# Designing a minibinder against a Xanthocytophaga response regulator

The target is a response regulator from Xanthocytophaga, or possibly one domain of it. The binding site spans a helix bearing Leu111, Val114, Glu115 and Ile118, a strand bearing Phe125 and Gln127, and nearby loops.

Target sequence: MNSTEHIHILIAEDDDDDVFMLENSLREQFPHWRYTFFTNGQELLTYLSSKTTHANTFPGNNTEETSTIISLIILDINMPRKDGIQTVKEIRQLPAYAMVPVIGFSTTNSLLQVEEFIKQGGNSFMQKPDNYNDFHLLVGQLPLLISQASSADGSQS

Starting binder sequence: SKKERLKEILEELSPLNDELSDLFDKHFPKLSPDLQKKAQAFFAIYLFIENLASTGPDKVDDEQLERMEEIKVEFEELIEEIKKEAQQ

This is the structural model for those sequences.
């Protein structure tokens, strides 16, 4: 019971309505998880780099060990500036986050964009629903997705 | 028509996805990391295609259909690659 209390989800999404629906559903279903929202991929990458640098170069602040444990990253891949695909590529260039599950989350109908997201290191893709009830159901599946990603890495005893 | 072609592609992809899933379940985690990554990529791509066919079949164009035919071939090649590695 005590190992699942430190779930930290990072979200990069620039649409205020989508942020509102996602955050509202997340906090309603998983009120004890930690959430950090970014309006673009560069802010998220800066955050990840700062945590890596902080963990390596600031020894007196290791008491925030949960800040280096990221359970899932959700990226909107069809943002106006097209930084979701580049963002996942750059996340994978950070060794500390090589195994963190990254899920694309977008309304895109472009097979090419989804293939490129996966090719650049995305683990899966979820199409954004157009109503809150389906949004809520999709969010409810996140614990399973986190567990499946951990299973793929943790097959070693 | 494009709808008929998409339907035919999905009818051919569905059993490939099932076979890949069965092979993955049987042989994970002993598959090489490269094959594991490829299999997971195809599962994600299949789900996207299935959802696109369900929610917006009229929005699929010829370029996407041609890409889906290529993906079908890639699916088949991956299945054979996994079978070959698993025989070792």
């Amino acid at each position: 019971m005590n190992s699942t209390e430190h779930i930290h989800i990072l979200i990069a999404e620039d649409d205020d309505d989508d942020v509102f629906m996602l955050e509202n559903s997340l906090r309603e279903q998983f009120p004890h998880w930690r959430y950090t929202f970014f309006t673009n991929g560069q802010e998220l990458l800066t955050y990840l780099s700062s945590k890596t640098t902080h963990a390596n170069t600031f020894p007196g602040n290791n008491t925030e060990e949960t800040s280096t444990i990221i359970s899932l990253i959700i990226l909107d891949i069809n943002m106006p500036r097209k930084d979701g695909i580049q963002t996942v590529k750059e996340i994978r260039q950070l060794p500390a986050y090589a195994m963190v599950p990254v899920i694309g989350f977008s309304t895109t109908n472009s097979l090419l964009q989804v293939e490129e997201f996966i090719k650049q290191g995305g683990n899966s893709f979820m199409q954004k629903p157009d109503n809150y009830n389906d949004f809520h159901l999709l969010v409810g599946q996140l614990p399973l997705l986190i567990s499946q990603a951990s299973s793929a890495d943790g097959s070693q005893s | 028509s494009k709808k008929e072609r998409l339907k035919e592609i999905l009818e051919e992809l569905s059993p490939l996805n099932d076979e890949l899933s069965d092979l993955f379940d049987k042989h994970f985690p002993k598959l090489s990391p490269d094959l594991q990554k490829k299999a997971q990529a195809f599962f994600a791509i299949y789900l996207f295609i299935e959802n696109l066919a369900s929610t917006g079949p009229d929005k699929v164009d010829d370029e996407q259909l041609e890409r889906m035919e290529e993906i079908k071939v890639e699916f088949e090649e991956l299945i054979e690659e996994i079978k070959k590695e698993a025989q070792q």

The binder has 88 residues in three helices, and every residue numbered above 100 below belongs to the target. All structures and changes in binding come from a computer model rather than from measurement. Each variant is built on the best design so far, the incumbent, and compared with it.

## 1. Position 67

The first variant has tryptophan in place of Arg67, a helix 3 residue that lies against Leu111 and forms a salt bridge with Glu115. The mutation is predicted to diminish binding greatly. No reliable pose emerges, but losing the positive charge and adding a rigid ring are both plausible causes. The starting design remains the incumbent.

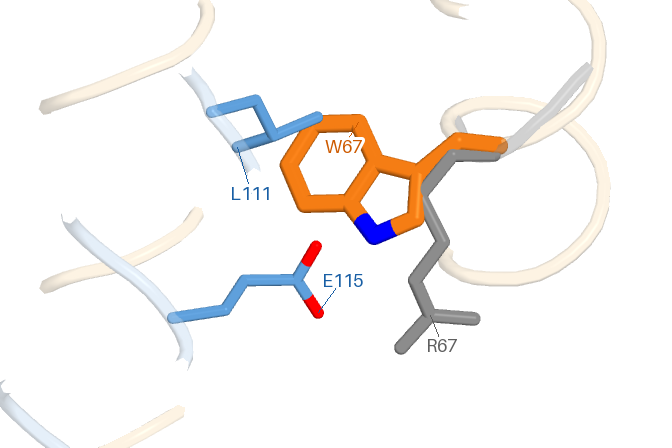
Tryptophan in place of Arg67 near Leu111 and Glu115, with the variant laid onto the earlier pose (old side chain gray, new one orange, target residues blue). Each close-up shows one of several predicted models, with close polar atoms joined by dashes; some don't hold up in repeat predictions, and the text doesn't count them.

## 2. Positions 11, 52 and 84

Arginine in place of Leu52, which touches Asn109 from helix 2, comes with lysine in place of Glu11 and glutamate in place of Lys84, both without steady target contacts. Computed binding goes down sharply, and the variant is dropped.

Arg52 hydrogen-bonds to Asn109 and Gln127, but binder Asn51 loses its bond to Gln127 and Phe48 leaves Asn109 and Ser110. The new bonds may not repay what they displace, though the other mutations could contribute.

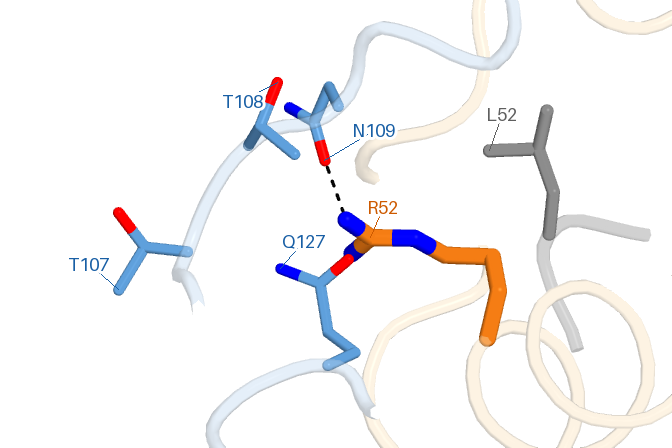
Arginine in place of Leu52, with target Thr107, Thr108, Asn109 and Gln127.

## 3. Positions 29, 52 and 55

Arginine in place of Leu52 now accompanies serine in place of Pro29 and asparagine in place of Thr55. Only the leucine has a steady contact, with Asn109. This variant comes out far behind in the prediction and is set aside.

The binder shifts, Arg52 bonds to Gln127, and Phe48 and Asn51 lose the same contacts as before. A similar result with different companions casts suspicion on the arginine without isolating it.

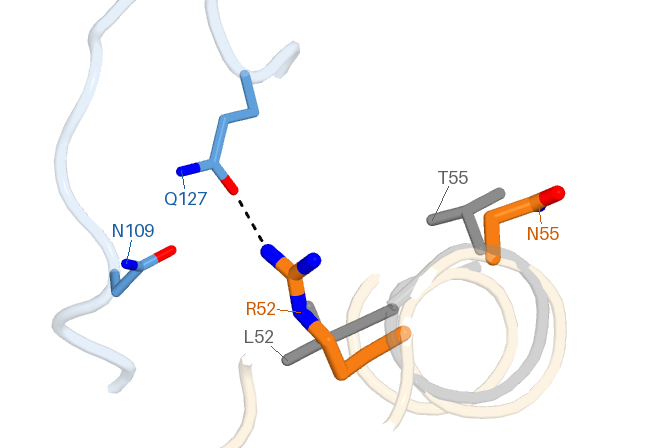
Arginine in place of Leu52 and asparagine in place of Thr55 near Asn109 and Gln127, with the old binder laid onto the new pose.

## 4. Positions 41, 54 and 64

This variant has aspartate in place of Ala41, which grazes Ile118, threonine in place of Ser54, which has no steady partner, and methionine in place of Gln64, which hydrogen-bonds to the Asn109 backbone. Together they are expected to enhance affinity, and all three pass into the new incumbent.

In a shifted pose, Asp41 rests on Ile118 and Met64 on Asn109. Binder Lys37 bonds to the Ile118 backbone, and Leu52 and Lys59 reach Gln127. Phe48 and Asn51 give up the contacts they lost in the arginine variants, so those losses alone cannot explain the earlier results. The new seating may be responsible, but no single mutation can be credited.

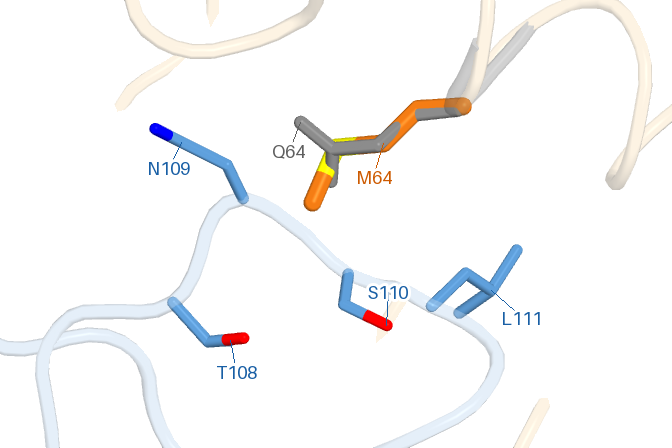
Methionine in place of Gln64 near Thr108, Asn109, Ser110 and Leu111, with the old binder laid onto the new pose.

## 5. Position 72

Next comes alanine in place of Lys72, a helix 3 residue with no lasting target contact. Predicted binding is essentially unchanged. The alanine makes no contact either, suggesting that the interface does not use this position. The incumbent keeps its lysine.

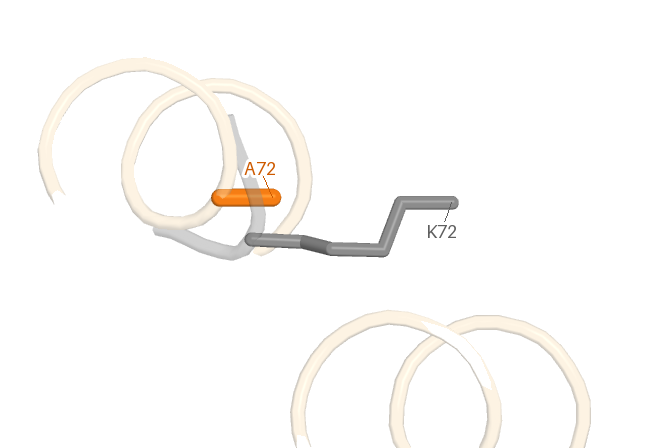
Alanine in place of Lys72, with no target residue close enough to draw.

## 6. Position 67

Valine goes in place of Arg67, which in this incumbent touches Leu111 and Leu112 and pairs with Glu115. Expected affinity falls steeply, so the arginine stays.

Valine still touches both leucines, but the salt bridge is gone, and the binder shifts and loses contacts with Ile118 and Gln127. Since both a large and a small uncharged replacement fare badly, the charge pairing probably matters.

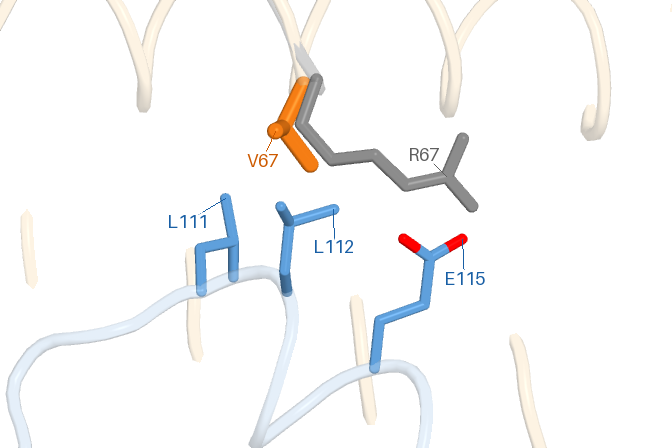
Valine in place of Arg67 near Leu111, Leu112 and Glu115, with the old binder laid onto the new pose.

## 7. Positions 28, 48 and 52

Here valine stands in place of Phe28, leucine in place of Phe48 and alanine in place of Leu52. Phe28 brushes Asp153 from a loop, Phe48 sits in helix 2 against Leu111, Val114 and Phe125, and Leu52 touches Gln127. The combination is predicted to diminish binding severely and is discarded.

The model cannot place this binder with confidence. All three side chains shrink, so lost nonpolar surface is a reasonable guess at the cause.

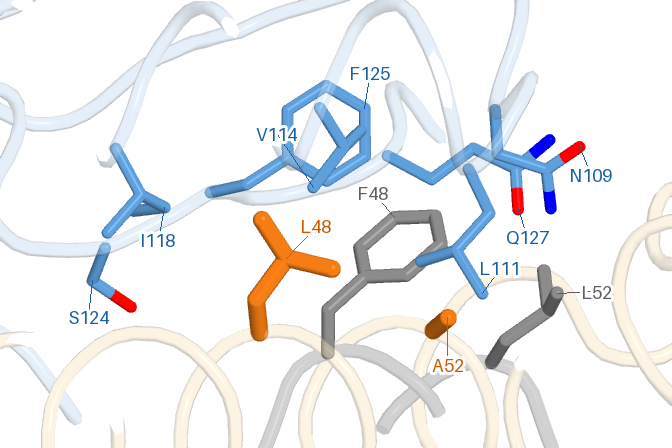
Leucine in place of Phe48 and alanine in place of Leu52, with target residues including Leu111, Val114, Phe125 and Gln127.

## 8. Position 48

The only mutation is tryptophan in place of Phe48, the ring that meets Leu111, Val114 and Phe125. Computed binding goes down a long way, and phenylalanine is retained.

Tryptophan touches the same residues and Met64 gains Leu111, but Leu52 and Lys59 lose Gln127, and Lys59 loses a hydrogen bond to the Lys128 backbone. The larger ring may fit this hydrophobic patch only by prying its neighbours away.

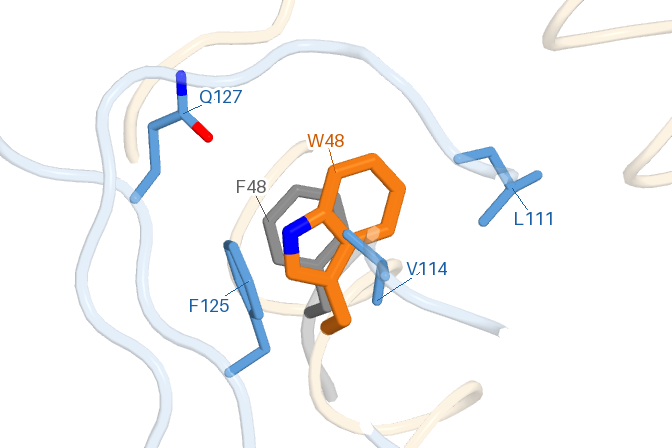
Tryptophan in place of Phe48, with target Leu111, Val114, Phe125 and Gln127.

## 9. Positions 41, 48 and 51

Helix 2 receives histidine in place of Asp41, leucine in place of Phe48 and glutamine in place of Asn51. Asp41 touches Ile118, Phe48 covers the hydrophobic patch, and Asn51 only skims Met126, Gln127 and Leu138. The variant comes out behind in the prediction, leaving the incumbent unchanged.

His41 hydrogen-bonds to Glu115 and Gln51 to the Gln127 backbone. However, Leu48 misses Leu111, and Lys37 and Ala44 lose Ile118. Added polar bonds apparently fail to offset the altered packing.

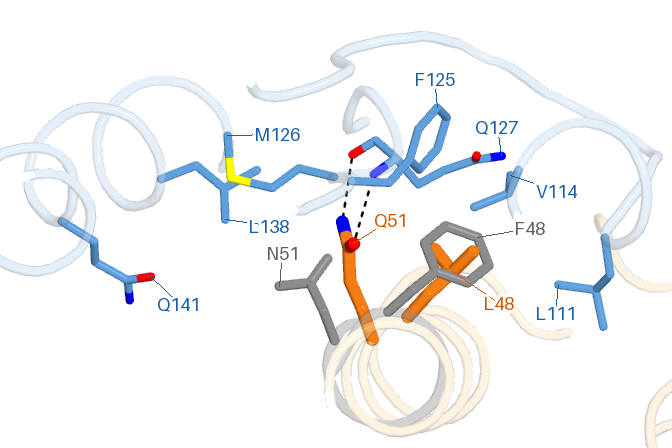
Leucine in place of Phe48 and glutamine in place of Asn51, with target residues including Leu111, Val114, Phe125 and Gln127.

## 10. Positions 21, 44 and 52

This variant carries threonine in place of Ser21, serine in place of Ala44 and valine in place of Leu52. The originals lightly touch Gln156, rest on Ile118 and contact Gln127, respectively. The set is expected to reduce affinity and is not kept.

Ser44 holds Ile118 and adds a bond to the Asn123 backbone, but Thr21 and Val52 have no steady partners, and Lys59 leaves Gln127. Valine may be too short, although its effect is not isolated.

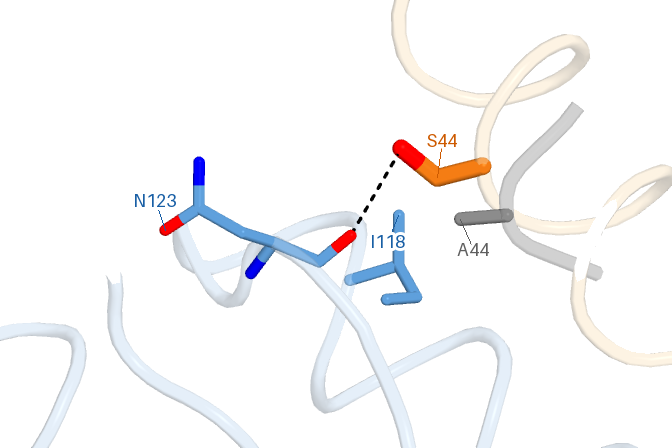
Serine in place of Ala44, with target Ile118 and Asn123.

## 11. Position 56

Tyrosine is tried in place of Gly56, a residue in the loop after helix 2 with no steady target contact. The mutation is predicted to boost binding, and this variant becomes the incumbent.

Tyr56 lies against Gln127, while Lys59 lets go of Gln127 and the Lys128 backbone. The ring probably offers a broader, firmer surface than the flexible lysine does.

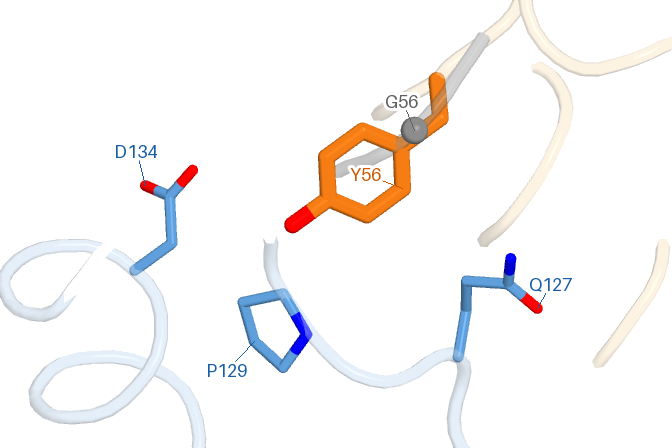
Tyrosine in place of Gly56, with target Gln127, Pro129 and Asp134.

## 12. Positions 40, 48 and 61

Methionine goes in place of both Gln40 and Phe48, with glutamate in place of Asp61. Gln40 has no steady partner, Phe48 covers the hydrophobic patch, and Asp61 grazes Asn109. Computed binding goes down markedly, and the incumbent stands.

Met48 keeps Val114 and Phe125 but, like leucine, misses Leu111. The pose shifts, bringing Tyr56 to Pro129 while Ile71 loses Leu111 and Lys37 loses Ile118. A flexible chain may be a poor substitute for the flat ring, though the other mutations could share the blame.

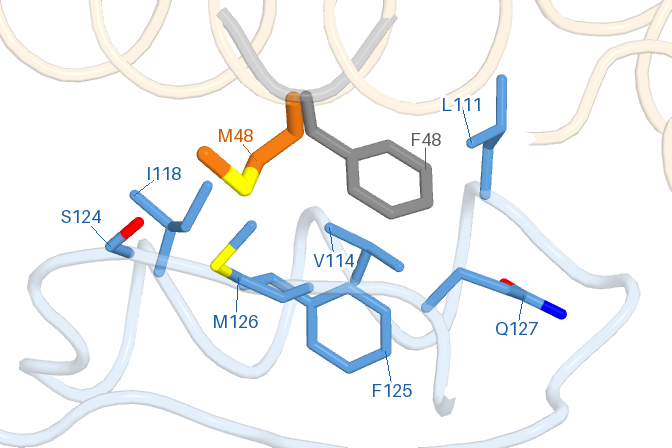
Methionine in place of Phe48, with target residues including Leu111, Val114, Ile118 and Phe125.

## 13. Positions 42, 51 and 52

The mutations are tyrosine in place of Phe42, aspartate in place of Asn51 and phenylalanine in place of Leu52. Of these helix 2 residues, only Leu52 has a steady partner, Gln127. The variant comes out ahead in the prediction and takes over as incumbent with all three.

Phe52 keeps the Gln127 contact, Tyr42 and Asp51 make none, and Met64 replaces Met68 against Leu111. An aromatic face may suit the flat glutamine amide, but the gain belongs to the set as a whole.

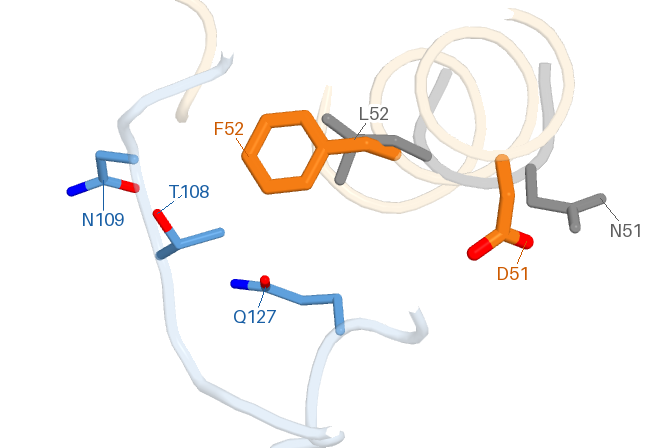
Phenylalanine in place of Leu52 and aspartate in place of Asn51, with target Thr108, Asn109 and Gln127.

## 14. Position 50

This variant has tyrosine in place of Glu50, which makes no steady target contact from helix 2. Expected affinity stays about level. The tyrosine finds no partner, and a ring presumably helps only where it reaches the target. The incumbent keeps Glu50.

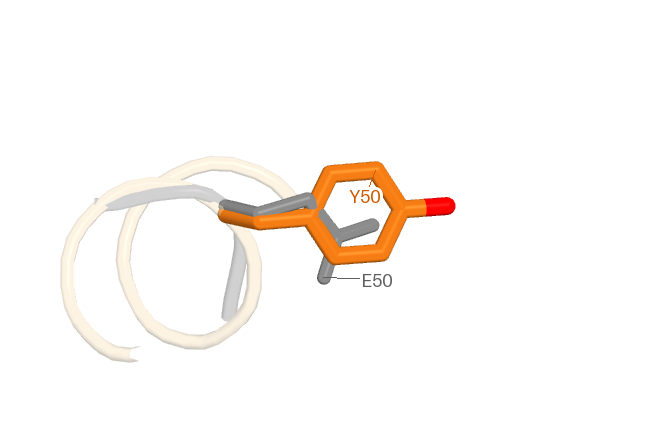
Tyrosine in place of Glu50, with no target residue near enough to show.

## 15. Positions 28, 48 and 52

Leucine in place of Phe28, asparagine in place of Phe48 and alanine in place of Phe52 replace rings that touch Gly154, the hydrophobic patch and Gln127, respectively. The changes are expected to reduce affinity greatly, and none is kept.

Asn48 touches Val114 and bonds to the Phe125 backbone but loses Leu111. Leu28 and Ala52 make no steady contact, and Tyr56 leaves Gln127. New contacts elsewhere, with Lys119 and Asn109, seem insufficient to replace so much aromatic packing.

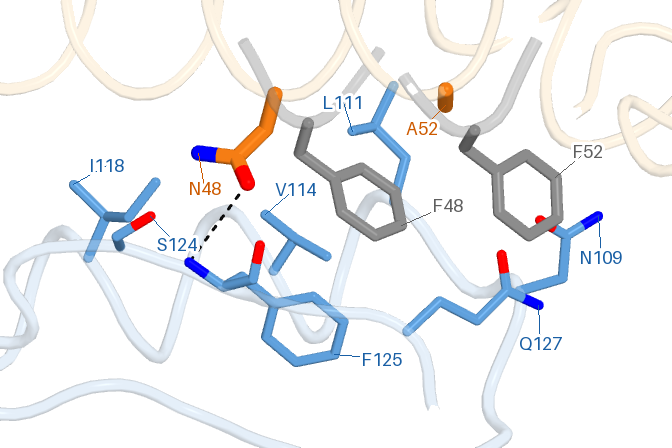
Asparagine in place of Phe48 and alanine in place of Phe52, with target residues including Leu111, Val114, Phe125 and Gln127.

## 16. Position 25

Serine goes in place of Asp25, a helix 1 residue that brushes Ser155. Computed binding holds roughly steady. Serine has no lasting contact, which suggests that the original touch contributes little. Asp25 stays in the incumbent.

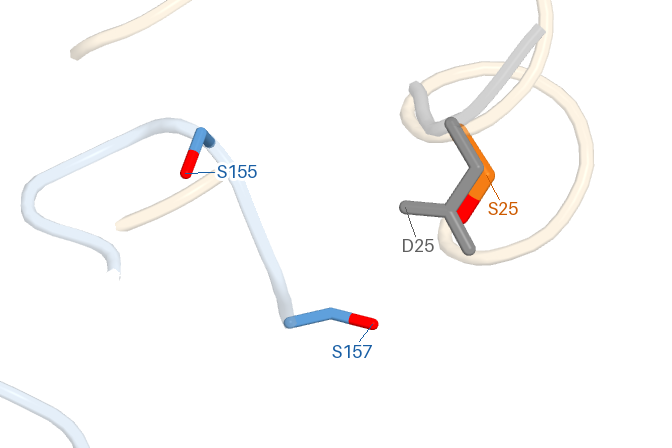
Serine in place of Asp25, with target Ser155 and Ser157.

## 17. Position 56

Glutamate is tried in place of Tyr56, whose ring rests on Gln127. The mutation is predicted to diminish binding, so the tyrosine stays.

Glu56 still touches Gln127 and adds a hydrogen bond to it, while the Lys59 backbone bonds to Asn109. Since tyrosine outdoes both glycine and glutamate, ring surface is probably worth more here than a hydrogen bond from a charged group that must shed water.

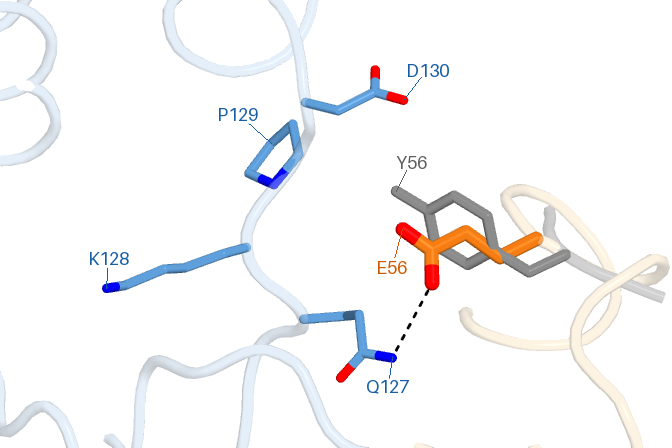
Glutamate in place of Tyr56, with target Gln127, Lys128, Pro129 and Asp130.

## What the target wants from a binder

The best design overall is variant 13, which carries Asp41, Tyr42, Asp51, Phe52, Thr54, Tyr56 and Met64. It comes out far ahead of the starting design in the prediction, with a confidently modelled interface.

Final binder sequence: SKKERLKEILEELSPLNDELSDLFDKHFPKLSPDLQKKAQDYFAIYLFIEDFATTYPDKVDDEMLERMEEIKVEFEELIEEIKKEAQQ

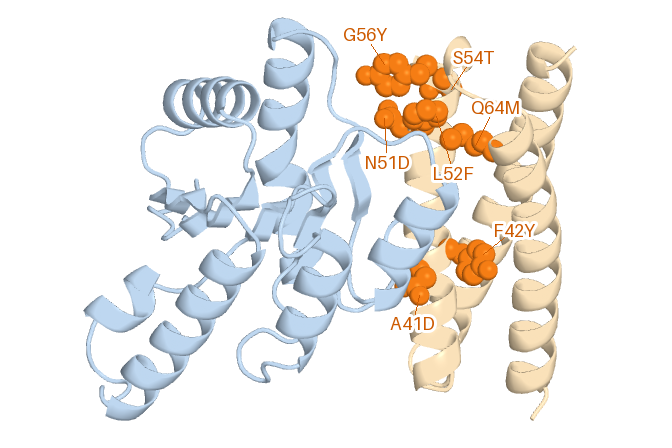
The final complex, with the target pale blue, the binder pale orange and side chains that differ from the start as orange spheres.

The predictions favor phenylalanine at binder position 48, against Leu111, Val114 and Phe125, and arginine at 67, where it covers Leu111 and Leu112 and pairs with Glu115. Around these, nonpolar Ile49, Met64 and Ile71 meet Leu111, while Asp41 and Ala44 rest on Ile118. Beside Gln127 the model favors aromatic rings, with direct evidence for Tyr56 and shared evidence for Phe52. At the margins, Lys59 pairs with Asp130, and Phe24 and Phe28 touch Gly154.

The predictions disfavor larger, smaller or polar replacements for Phe48, uncharged replacements for Arg67, and glutamate at 56. Variants with arginine or a short side chain at 52 also fall behind, though always alongside other mutations. The single changes at 25, 50 and 72 make little computed difference. Across this site, the model tends to reward close packing and the Glu115 salt bridge over extra hydrogen bonds.